# Fitting an antibody Fv to a Streptomyces DUF2004 protein

This site on a DUF2004 domain-containing protein from Streptomyces poses a problem of mixed chemistry. Aliphatic and aromatic side chains lie among charged residues and exposed backbone, so a binder has to cover nonpolar surface while replacing the hydrogen bonds that polar groups make with water. All structures and binding effects described here are computed, and none comes from an experiment.

Target sequence: MLLLGTGDRVQARRLLPRLRRAVEDSAVLQQRAVEAVVHRFSTAPPTEEELTQSHADLLLDTVVVDDEREVVLHLNDSCGEHIMDGYWPAVRFDAQNQVADVTIET

Starting Fv: VH: QVQLQQPGAELVRPGASVKLSCKASGYTSTNNFMNWFKQRPDQGLEWIGRIRTDDGTTHYNQKFKDKAILTVDRSSSTAYMQLSSLTSEDSAVYYCTRDEFDGGDIIGFKYWGQGTSVTVSS VL: DVVMTQTPLSLPVSLGDQASISCRSSQTFKHPLRLLFFHWYLQKPGQSPKLLIYKASERASGVPDRFSGSGSGTDFTLKISRVEAEDLGVYFCSQEFRLPITFGGGTKLEIK

Computed backbone of the complex, before any changes:
């Protein structure tokens, strides 16, 4: 799903270029998002098995643009083993597509 | 300094209903879940359910779906649990507590009410 | 439901002893996101539960460093290096990654 974080038509047009760029870069952003989640929450450097399993379990659900520079990817476990009930990881990227924040959302 | 205030005790008759309150103060966010637990003497804690205080979304333990109704009054920052058709099995201490988050970490239940002791007298 | 099984049910100690409490989960916490949802609590008589450990090993604010949590997968341990009188009560492990949220049955830490 692709979302603009505004109901205003003028603001929506200002946000569209960032959304388009995020869609074009979605494979890289998804890979970085999954790895950021694993790195943020692992108690030690992640193993190759943890990374491989997380890429299978965490799939891109929603791309949200609420700022001209930043984008948020929401991940979901819709195709893998259900990891947790009622919580979703979210990864915010800066204008250079680098991870700016990792959160758990409800 | 978050506080959760519960009345200390309720004495009720079998077959009646009771509505327990949990008043939150000192918290600035309204999008957390208020959870309710049952604890009988010398026993563990049973999760009854939770309500999201901003929109009223509820999740119930299947064991309690016909026993408990969770509501919230956002204007007073008070969550409620109504227990119906009371029996001696409902005599317990009932706690309210909230999930807490810090920097993306899930802290767990940091703030607990003092608990309400419900006694169902036959 | 995720079953959390604690051992022992009762742990008599002398003050100053080391104490060790085990918790076994019927479902694994191997995934990094699931570990976020493992906690330890202490409940003293007449009081509400108090959070001790979150993320299986992180001490909550104000918890003394004589408390330590460890474990992964299905097996978790809480250790108290030197038991003090204020540590007496019932210890619970818990999981929150699955609804219903479940607690272990408790371990009573008491004086010999």
């Amino acid at each position: 799903m692709l979302l603009l974080g505004t109901g205003d038509r003028v603001q929506a047009r200002r946000l569209l270029p960032r959304l388009r760029r995020a869609v074009e870069d979605s494979a890289v952003l998804q890979q970085r998002a999954v790895e950021a989640v694993v790195h943020r929450f692992s108690t030690a450097p992640p193993t190759e098995e943890e990374l491989t399993q997380s890429h299978a379990d965490l799939l891109l659900d929603t791309v949200v643009v609420d700022d001209e520079r930043e984008v948020v990817l929401h991940l979901n476990d819709s195709c893998g083993e259900h990891i947790m009930d009622g919580y979703w990881p979210a990864v915010r990227f800066d204008a250079q597509n680098q991870v700016a924040d990792v959160t758990i959302e409800t | 300094q978050v506080q959760l205030q519960q009345p200390g005790a309720e004495l009720v008759r079998p077959g009646a209903s009771v509505k327990l309150s949990c008043k939150a103060s000192g918290y600035t966010s309204t999008n957390n879940f208020m959870n309710w637990f049952k604890q009988r003497p010398d026993q563990g804690l049973e999760w009854i359910g939770r309500i999201r205080t901003d929109d009223g979304t509820t999740h119930y333990n299947q064991k309690f779906k016909d026993k408990a109704i969770l509501t919230v009054d956002r204007s007073s920052s008070t969550a409620y649990m109504q227990l119906s058709s009371l029996t001696s099995e409902d005599s317990a201490v009932y706690y309210c507590t909230r999930d807490e988050f810090d920097g993306g970490d899930i802290i767990g239940f940091k703030y607990w009410g003092q608990g309400t002791s419900v006694t169902v007298s036959s | 439901d995720v079953v959390m099984t604690q051992t022992p049910l009762s742990l008599p100690v002398s003050l100053g002893d080391q104490a060790s409490i085990s918790c076994r989960s019927s479902q694994t916490f191997k995934h990094p996101l699931r570990l976020l949802f493992f906690h330890w609590y202490l409940q003293k008589p007449g009081q509400s539960p108090k959070l001790l450990i979150y993320k299986a090993s992180e001490r909550a604010s104000g918890v003394p460093d004589r408390f330590s949590g460890s474990g992964s997968g299905t097996d978790f341990t809480l250790k108290i290096s030197r038991v003090e009188a204020e540590d007496l009560g019932v210890y619970f492990c818990s999981q929150e990654f699955r609804l219903p949220i479940t607690f272990g049955g408790g371990t009573k830490l008491e004086i010999k």

The prefixes H: and L: mark the binder's heavy and light chains, and residues without a prefix belong to the target. Numbering is sequential along each chain.

## H:p.Phe33Gly, H:p.Asp99Glu and H:p.Asp105Tyr

This triple mutation ranks worse than the starting design. Originally, H:Phe33 rests against Thr106, H:Asp99 hydrogen-bonds to Tyr87, and H:Asp105 forms a salt bridge with Arg40. The candidate cannot be placed reliably on the target, so its contacts are unknown and no single mutation can be blamed.

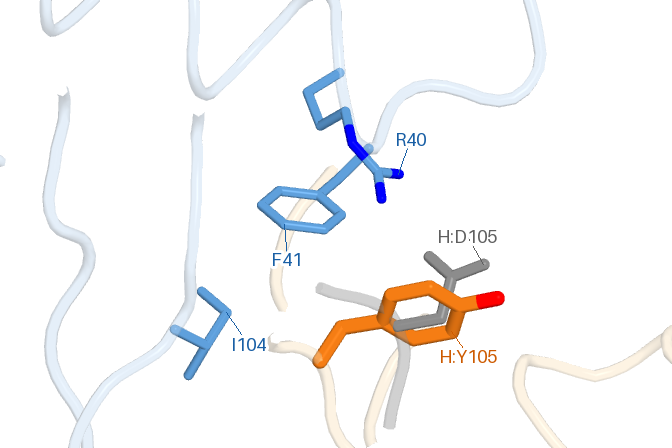
H:p.Asp105Tyr near Arg40, Phe41 and Ile104, with the old side chain gray, the new one orange and target residues blue. These views use one predicted model apiece and draw its polar contacts as dashes; the text counts only contacts that most of the models share.

## H:p.Arg52Tyr

Tyrosine at this CDR-H2 position is predicted to diminish binding. The arginine only grazes Thr106 and the candidate has no dependable pose, so the contacts do not explain the loss.

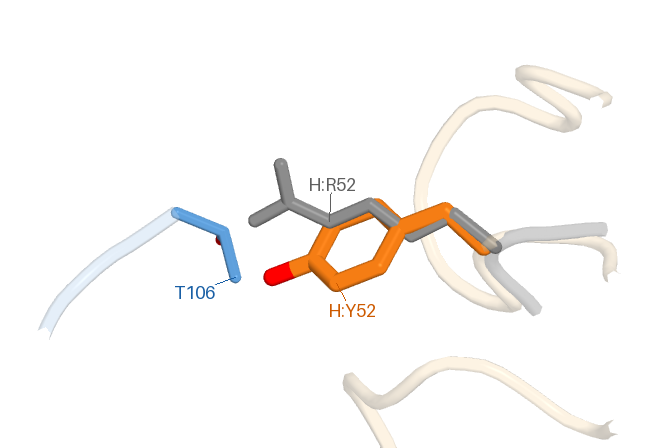
H:p.Arg52Tyr beside Thr106.

## H:p.Asp105Thr and L:p.Pro32Phe

Together, these mutations are predicted to boost binding greatly, giving a new best design so far. In CDR-L1, L:Pro32 lies against Phe41, whereas the phenylalanine spreads over Val37, Val38, Phe41 and Ser42. In CDR-H3, H:Thr105 gives up the Arg40 salt bridge and only skims the target. Next to it, H:Gly104 gains a backbone-to-backbone hydrogen bond with Ile104, while L:Leu33 loses contact with Ile83.

Covering a hydrophobic helix face with a ring is a plausible source of the gain, but the new backbone pairing could matter too.

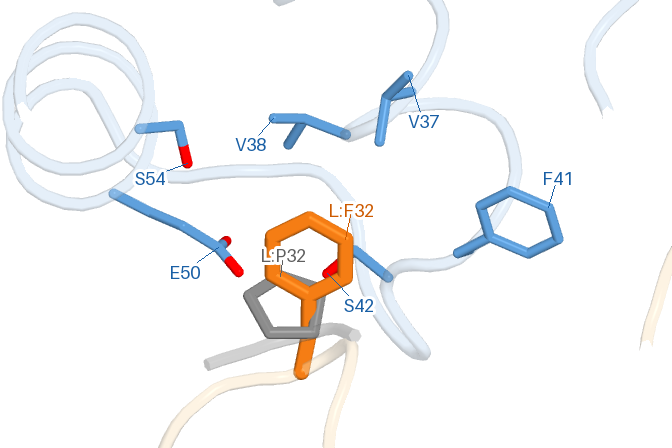
L:p.Pro32Phe with Val37, Val38, Phe41 and Ser42.

## L:p.Phe32Pro and L:p.Arg34Gln

Restoring the proline while introducing glutamine ranks worse than the best design so far. L:Pro32 keeps only Ser42 of the ring's partners. L:Gln34 still lies against Ile83 and bonds to its backbone, but lacks the arginine's salt bridge to Glu81 and hydrogen bond to the His82 backbone. Added contacts, from H:Arg50 to the Asp85 backbone and L:Leu33 to Ile83, apparently do not compensate.

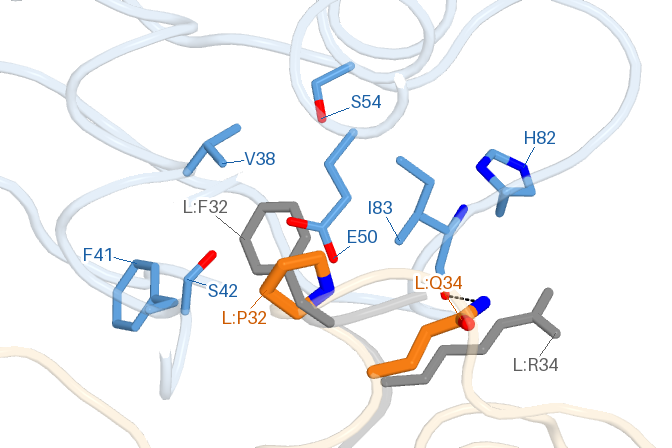
L:p.Phe32Pro and L:p.Arg34Gln with Val38, Phe41, Ser42, His82 and Ile83.

## L:p.Arg34Pro

This single mutation is predicted to be strongly deleterious. The arginine engages Glu81, His82 and Ile83, and without it no convincing complex emerges. Proline cannot donate hydrogen bonds and restricts the backbone, so it may both remove those interactions and distort CDR-L1.

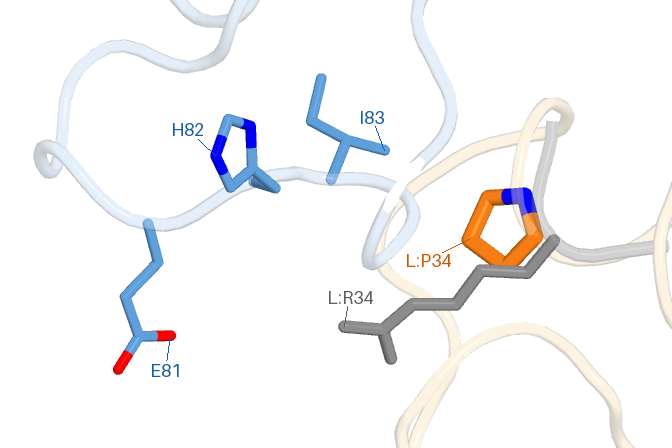
L:p.Arg34Pro near Glu81, His82 and Ile83.

## H:p.Phe101Leu, H:p.Gly104Leu and L:p.Phe32Tyr

With these three mutations, the Fv is expected to be a weaker binder. H:Phe101 contacts Tyr87 and Thr106, but its replacement merely brushes Ile104. H:Leu104 leans on Thr103 instead of pairing with the Ile104 backbone, and H:Gly103 loses its backbone hydrogen bond to Arg40. L:Tyr32 retains the phenylalanine's partners except Val37. A less snug CDR-H3 is a reasonable reading, though the tyrosine may contribute.

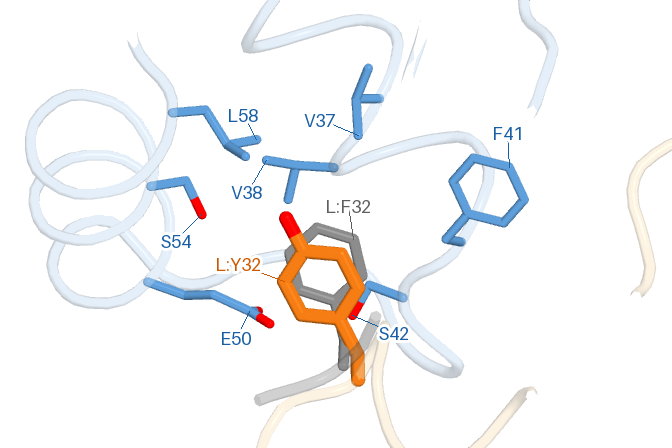
L:p.Phe32Tyr with Val37, Val38, Phe41 and Ser42.

## H:p.Arg52His, H:p.Asp99Met and L:p.Leu99Thr

This combination is predicted to be beneficial and becomes the best design so far. In CDR-L3, L:Thr99 keeps the leucine's backbone hydrogen bond to Asp85 and replaces simple packing with a further hydrogen bond. H:His52 bonds to Thr106, whose backbone the arginine engages in the parent design. H:Met99 trades the aspartate's hydrogen bond to Tyr87 for a light touch. Elsewhere, H:Arg50 bonds to the Asp85 backbone and H:Ile106 settles against Ile104.

A hydroxyl should suit a carboxylate better than a leucine does, but the three effects cannot be separated.

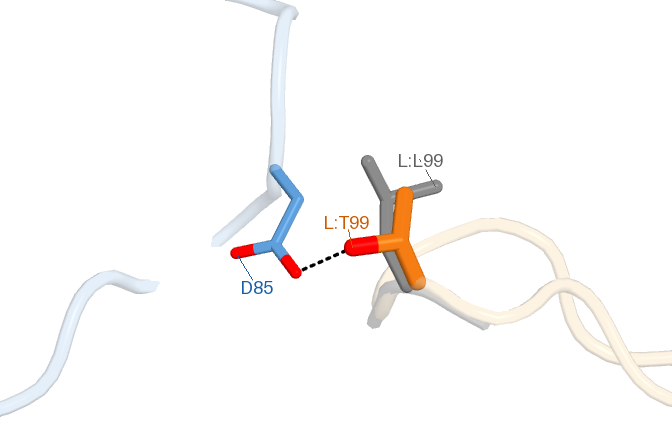
L:p.Leu99Thr beside Asp85.

## H:p.Gly103Asp

Aspartate here is predicted to be neutral and is not carried forward. It preserves the glycine's backbone hydrogen bond to Arg40 and adds a salt bridge to the same residue. The cost of desolvating the charges may cancel their attraction.

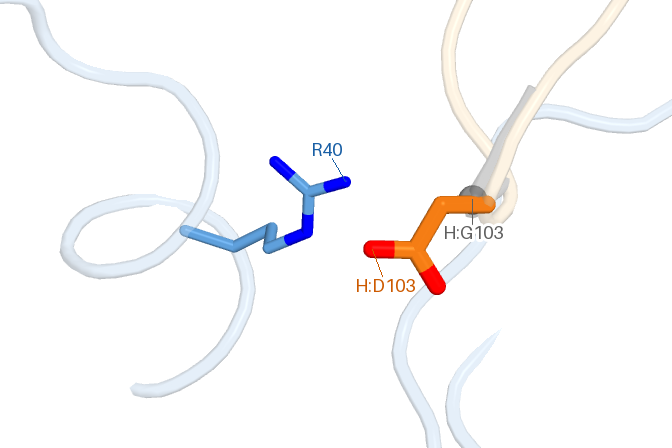
H:p.Gly103Asp beside Arg40.

## H:p.Met99Trp and L:p.Leu35Met

The candidate carrying this pair ranks far worse. The tryptophan presses against Tyr87 and hydrogen-bonds to it, where the methionine hardly reaches. Meanwhile, L:Met35 loses the leucine's faint contact with Thr43, and L:Arg98 stops packing against Asp85. These changes explain so large a drop poorly, although the bulky indole might strain its surroundings.

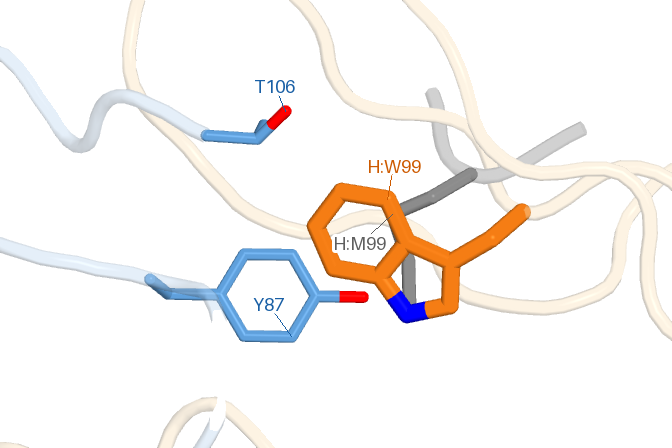
H:p.Met99Trp with Tyr87 and Thr106.

## H:p.Phe33Tyr, L:p.Arg34Gly and L:p.Phe97Leu

These mutations are predicted to diminish binding sharply. Beforehand, H:Phe33 touches Thr106, L:Arg34 holds Ile83 through packing and a hydrogen bond to its backbone, and L:Phe97 pairs backbone to backbone with Asp85. The candidate has no trustworthy pose. Losing the arginine is a suspect, given the earlier replacements, but it is not isolated here.

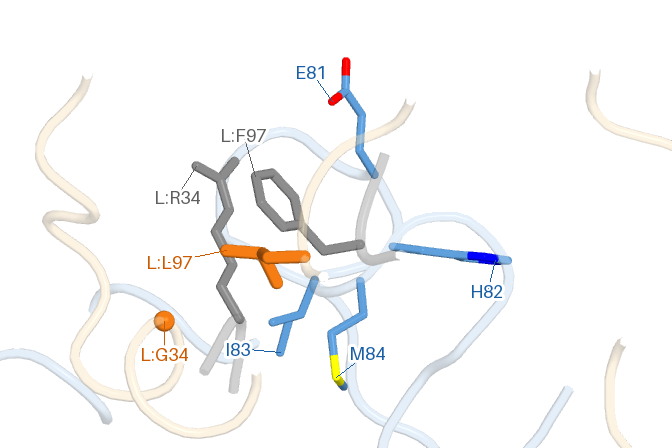
L:p.Phe97Leu and L:p.Arg34Gly with Glu81, His82, Ile83 and Met84.

## L:p.Leu36Phe

Enlarging this CDR-L1 residue is expected to give a much weaker binder. The leucine spans Phe41 and Ile104, linking the target's helix and strand, whereas phenylalanine keeps only Phe41. L:Phe32 also loses Ser42, though L:Lys55 picks up Thr43. The space appears to fit a branched aliphatic group better than a flat ring.

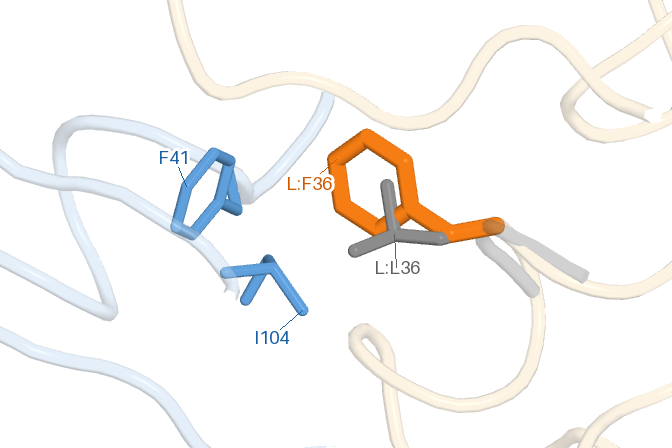
L:p.Leu36Phe with Phe41 and Ile104.

## H:p.Asn31Lys

Lysine at this CDR-H1 position ranks better and joins the best design so far. Both side chains make only glancing contact with Thr106, so direct interactions do not explain the gain. Nearby H:Phe33 now also rests on Gly86, which suggests a small adjustment of the loop.

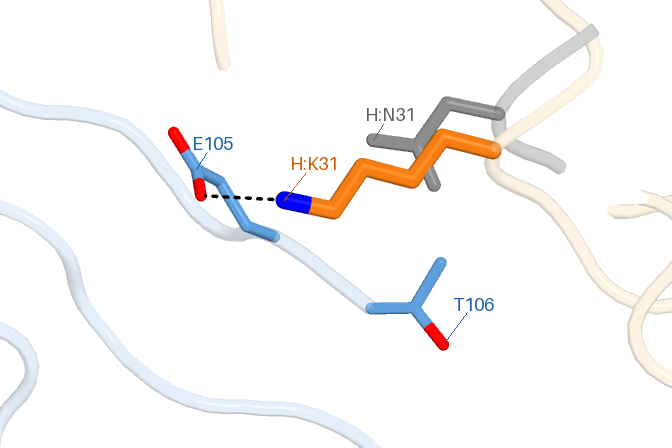
H:p.Asn31Lys near Glu105 and Thr106.

## H:p.Phe33His and L:p.Leu33Phe

Making both substitutions is predicted to be highly deleterious. L:Leu33 nestles among Val37, Phe41, Leu58 and Met84. Of these, phenylalanine keeps only Met84, reaching Pro89 and Ile104 instead. H:His33 retains Gly86 but exchanges Thr106 for packing and a hydrogen bond with Tyr87, while H:Phe101 picks up Thr106.

The L:Arg34 hydrogen bond to Ile83, the L:Arg98 salt bridge to Asp85 and the H:Ile106 contact with Tyr87 all disappear. An oversized ring in the leucine's pocket could shift the interface this way, although the histidine may share responsibility.

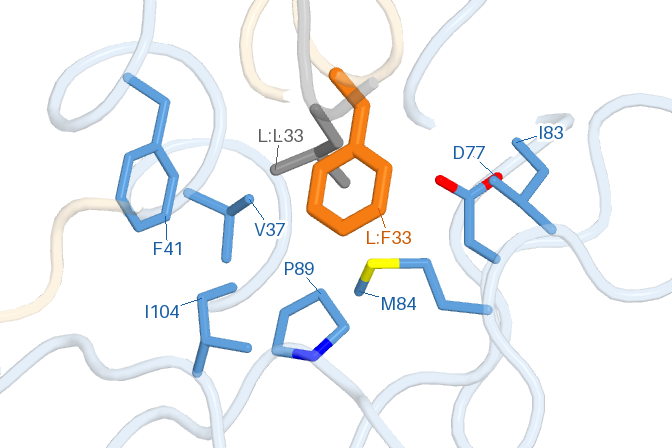
L:p.Leu33Phe with Val37, Phe41, Met84, Pro89 and Ile104.

## L:p.Phe32Leu, L:p.Phe37Trp and L:p.Phe97Tyr

This light-chain trio ranks far worse. L:Leu32 reaches only Val38, giving up Val37, Phe41 and Ser42. L:Trp37 still contacts Met84 and Tyr87, and L:Tyr97 keeps the backbone bond to Asp85. Although L:His31 gains Asp57, L:Leu33 loses Met84, H:Ile106 loses Tyr87, and L:Arg34 no longer bonds to Ile83. Poorer coverage of the helix and crowding by the larger rings are both possible causes.

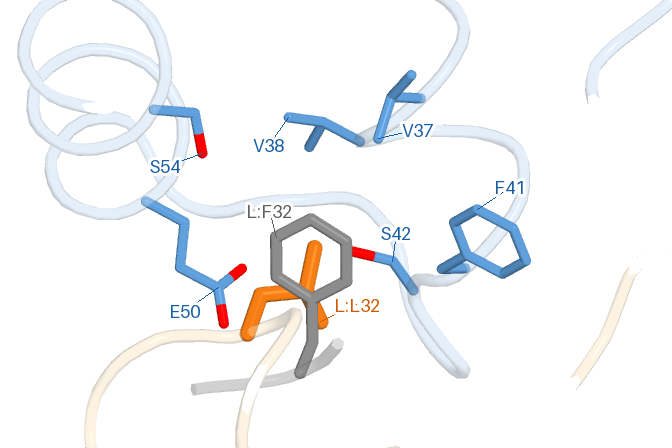
L:p.Phe32Leu with Val37, Val38, Phe41 and Ser42.

## H:p.Lys31Asn, H:p.Asn32Gly and H:p.Gly104Ala

Combined, these heavy-chain mutations are predicted to diminish binding greatly. H:Asn31 loses the lysine's marginal touch on Thr106, while H:Gly32 stays as peripheral as the asparagine it replaces. H:Ala104 lies against Arg40 and Phe41 but forfeits the backbone bond to Ile104. The H:Gly103 bond to Arg40 and the H:Ile106 contact with Tyr87 also go.

Both replacements of H:Gly104 thus coincide with the same lost backbone bonds, suggesting little room for a side chain. Undoing the lysine probably costs something too.

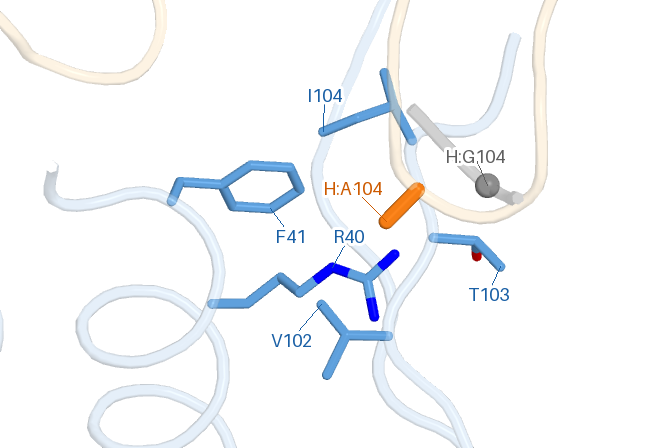
H:p.Gly104Ala with Arg40, Phe41, Val102, Thr103 and Ile104.

## H:p.Asn32Leu

Leucine at this CDR-H1 position is expected to make a weaker binder. Like the asparagine, it scarcely meets Thr106, yet H:Ile106 loses contact with Tyr87. The effect seems indirect, perhaps arising from how CDR-H1 supports CDR-H3.

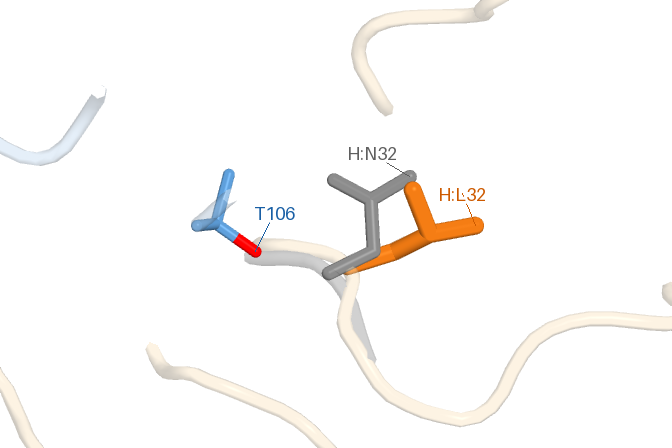
H:p.Asn32Leu near Thr106.

## L:p.Arg34Phe and L:p.Thr99Lys

This double mutation is predicted to be severely deleterious. L:Phe34 makes no persistent contact, abandoning the arginine's hold on Ile83. L:Lys99 lies against Asp85 and forms a salt bridge, but sacrifices the threonine's hydrogen bonds. Farther away, H:Gly104 loses Ile104, H:Ile106 loses Tyr87 and L:Leu33 loses Val37, while H:Phe101 gains Thr106. The new charge pair apparently cannot offset such widespread loosening.

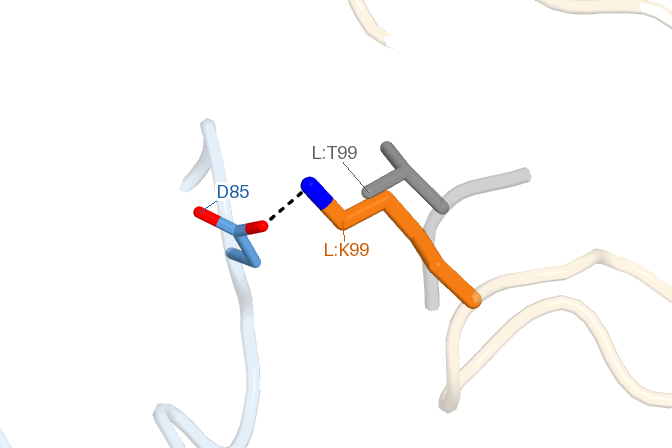
L:p.Thr99Lys beside Asp85.

## The resulting design

The best design overall carries H:p.Asn31Lys, H:p.Arg52His, H:p.Asp99Met, H:p.Asp105Thr, L:p.Pro32Phe and L:p.Leu99Thr. It ranks far better than the start, and its interface is predicted with confidence.

Final Fv: VH: QVQLQQPGAELVRPGASVKLSCKASGYTSTKNFMNWFKQRPDQGLEWIGRIHTDDGTTHYNQKFKDKAILTVDRSSSTAYMQLSSLTSEDSAVYYCTRMEFDGGTIIGFKYWGQGTSVTVSS VL: DVVMTQTPLSLPVSLGDQASISCRSSQTFKHFLRLLFFHWYLQKPGQSPKLLIYKASERASGVPDRFSGSGSGTDFTLKISRVEAEDLGVYFCSQEFRTPITFGGGTKLEIK

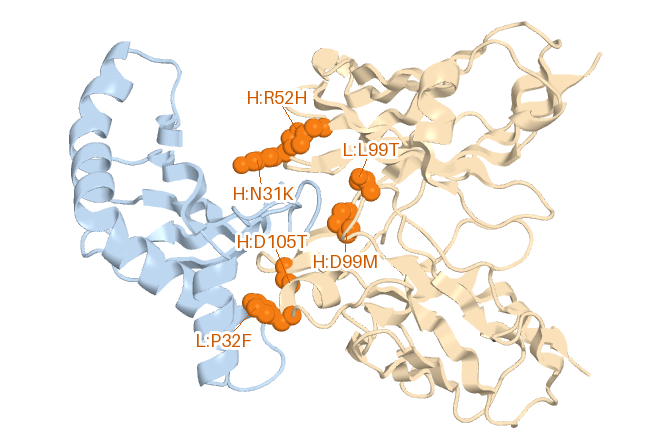
The whole final complex, with the target pale blue, the binder pale orange and side chains that differ from the start as orange spheres.

## What this target wants from a binder

On the hydrophobic surface around Phe41, the predictions favor a closely fitted CDR-L1: the ring of L:Phe32 across the helix, with L:Leu33 and L:Leu36 filling the adjoining spaces. L:Phe37 covers Met84 and shares Tyr87 with the nonpolar H:Met99, H:Phe101 and H:Ile106.

Along the loop from Glu81 to Asp85, they favor hydrogen-bonding partners. L:Arg34 holds the Ile83 backbone, and every candidate replacing it ranks lower, though only proline is tested alone. L:Arg98 pairs with both acids, while the small, polar L:Thr99, the L:Phe97 backbone and H:Arg50 surround Asp85. Near the target's C-terminus, H:Gly104 appears to permit backbone pairing with Ile104, and H:Phe33 and H:His52 meet Thr106. H:Lys31 is favored at the rim for no clear reason.

The predictions argue against phenylalanine in place of L:Leu36, tyrosine in place of H:Arg52 and leucine in place of H:Asn32. Less certainly, because those mutations come in groups, they disfavor enlarging L:Leu33, H:Met99 or H:Gly104. An added salt bridge to Arg40 brings no predicted gain, so shape and backbone hydrogen bonds look like better guides here than extra charge pairs.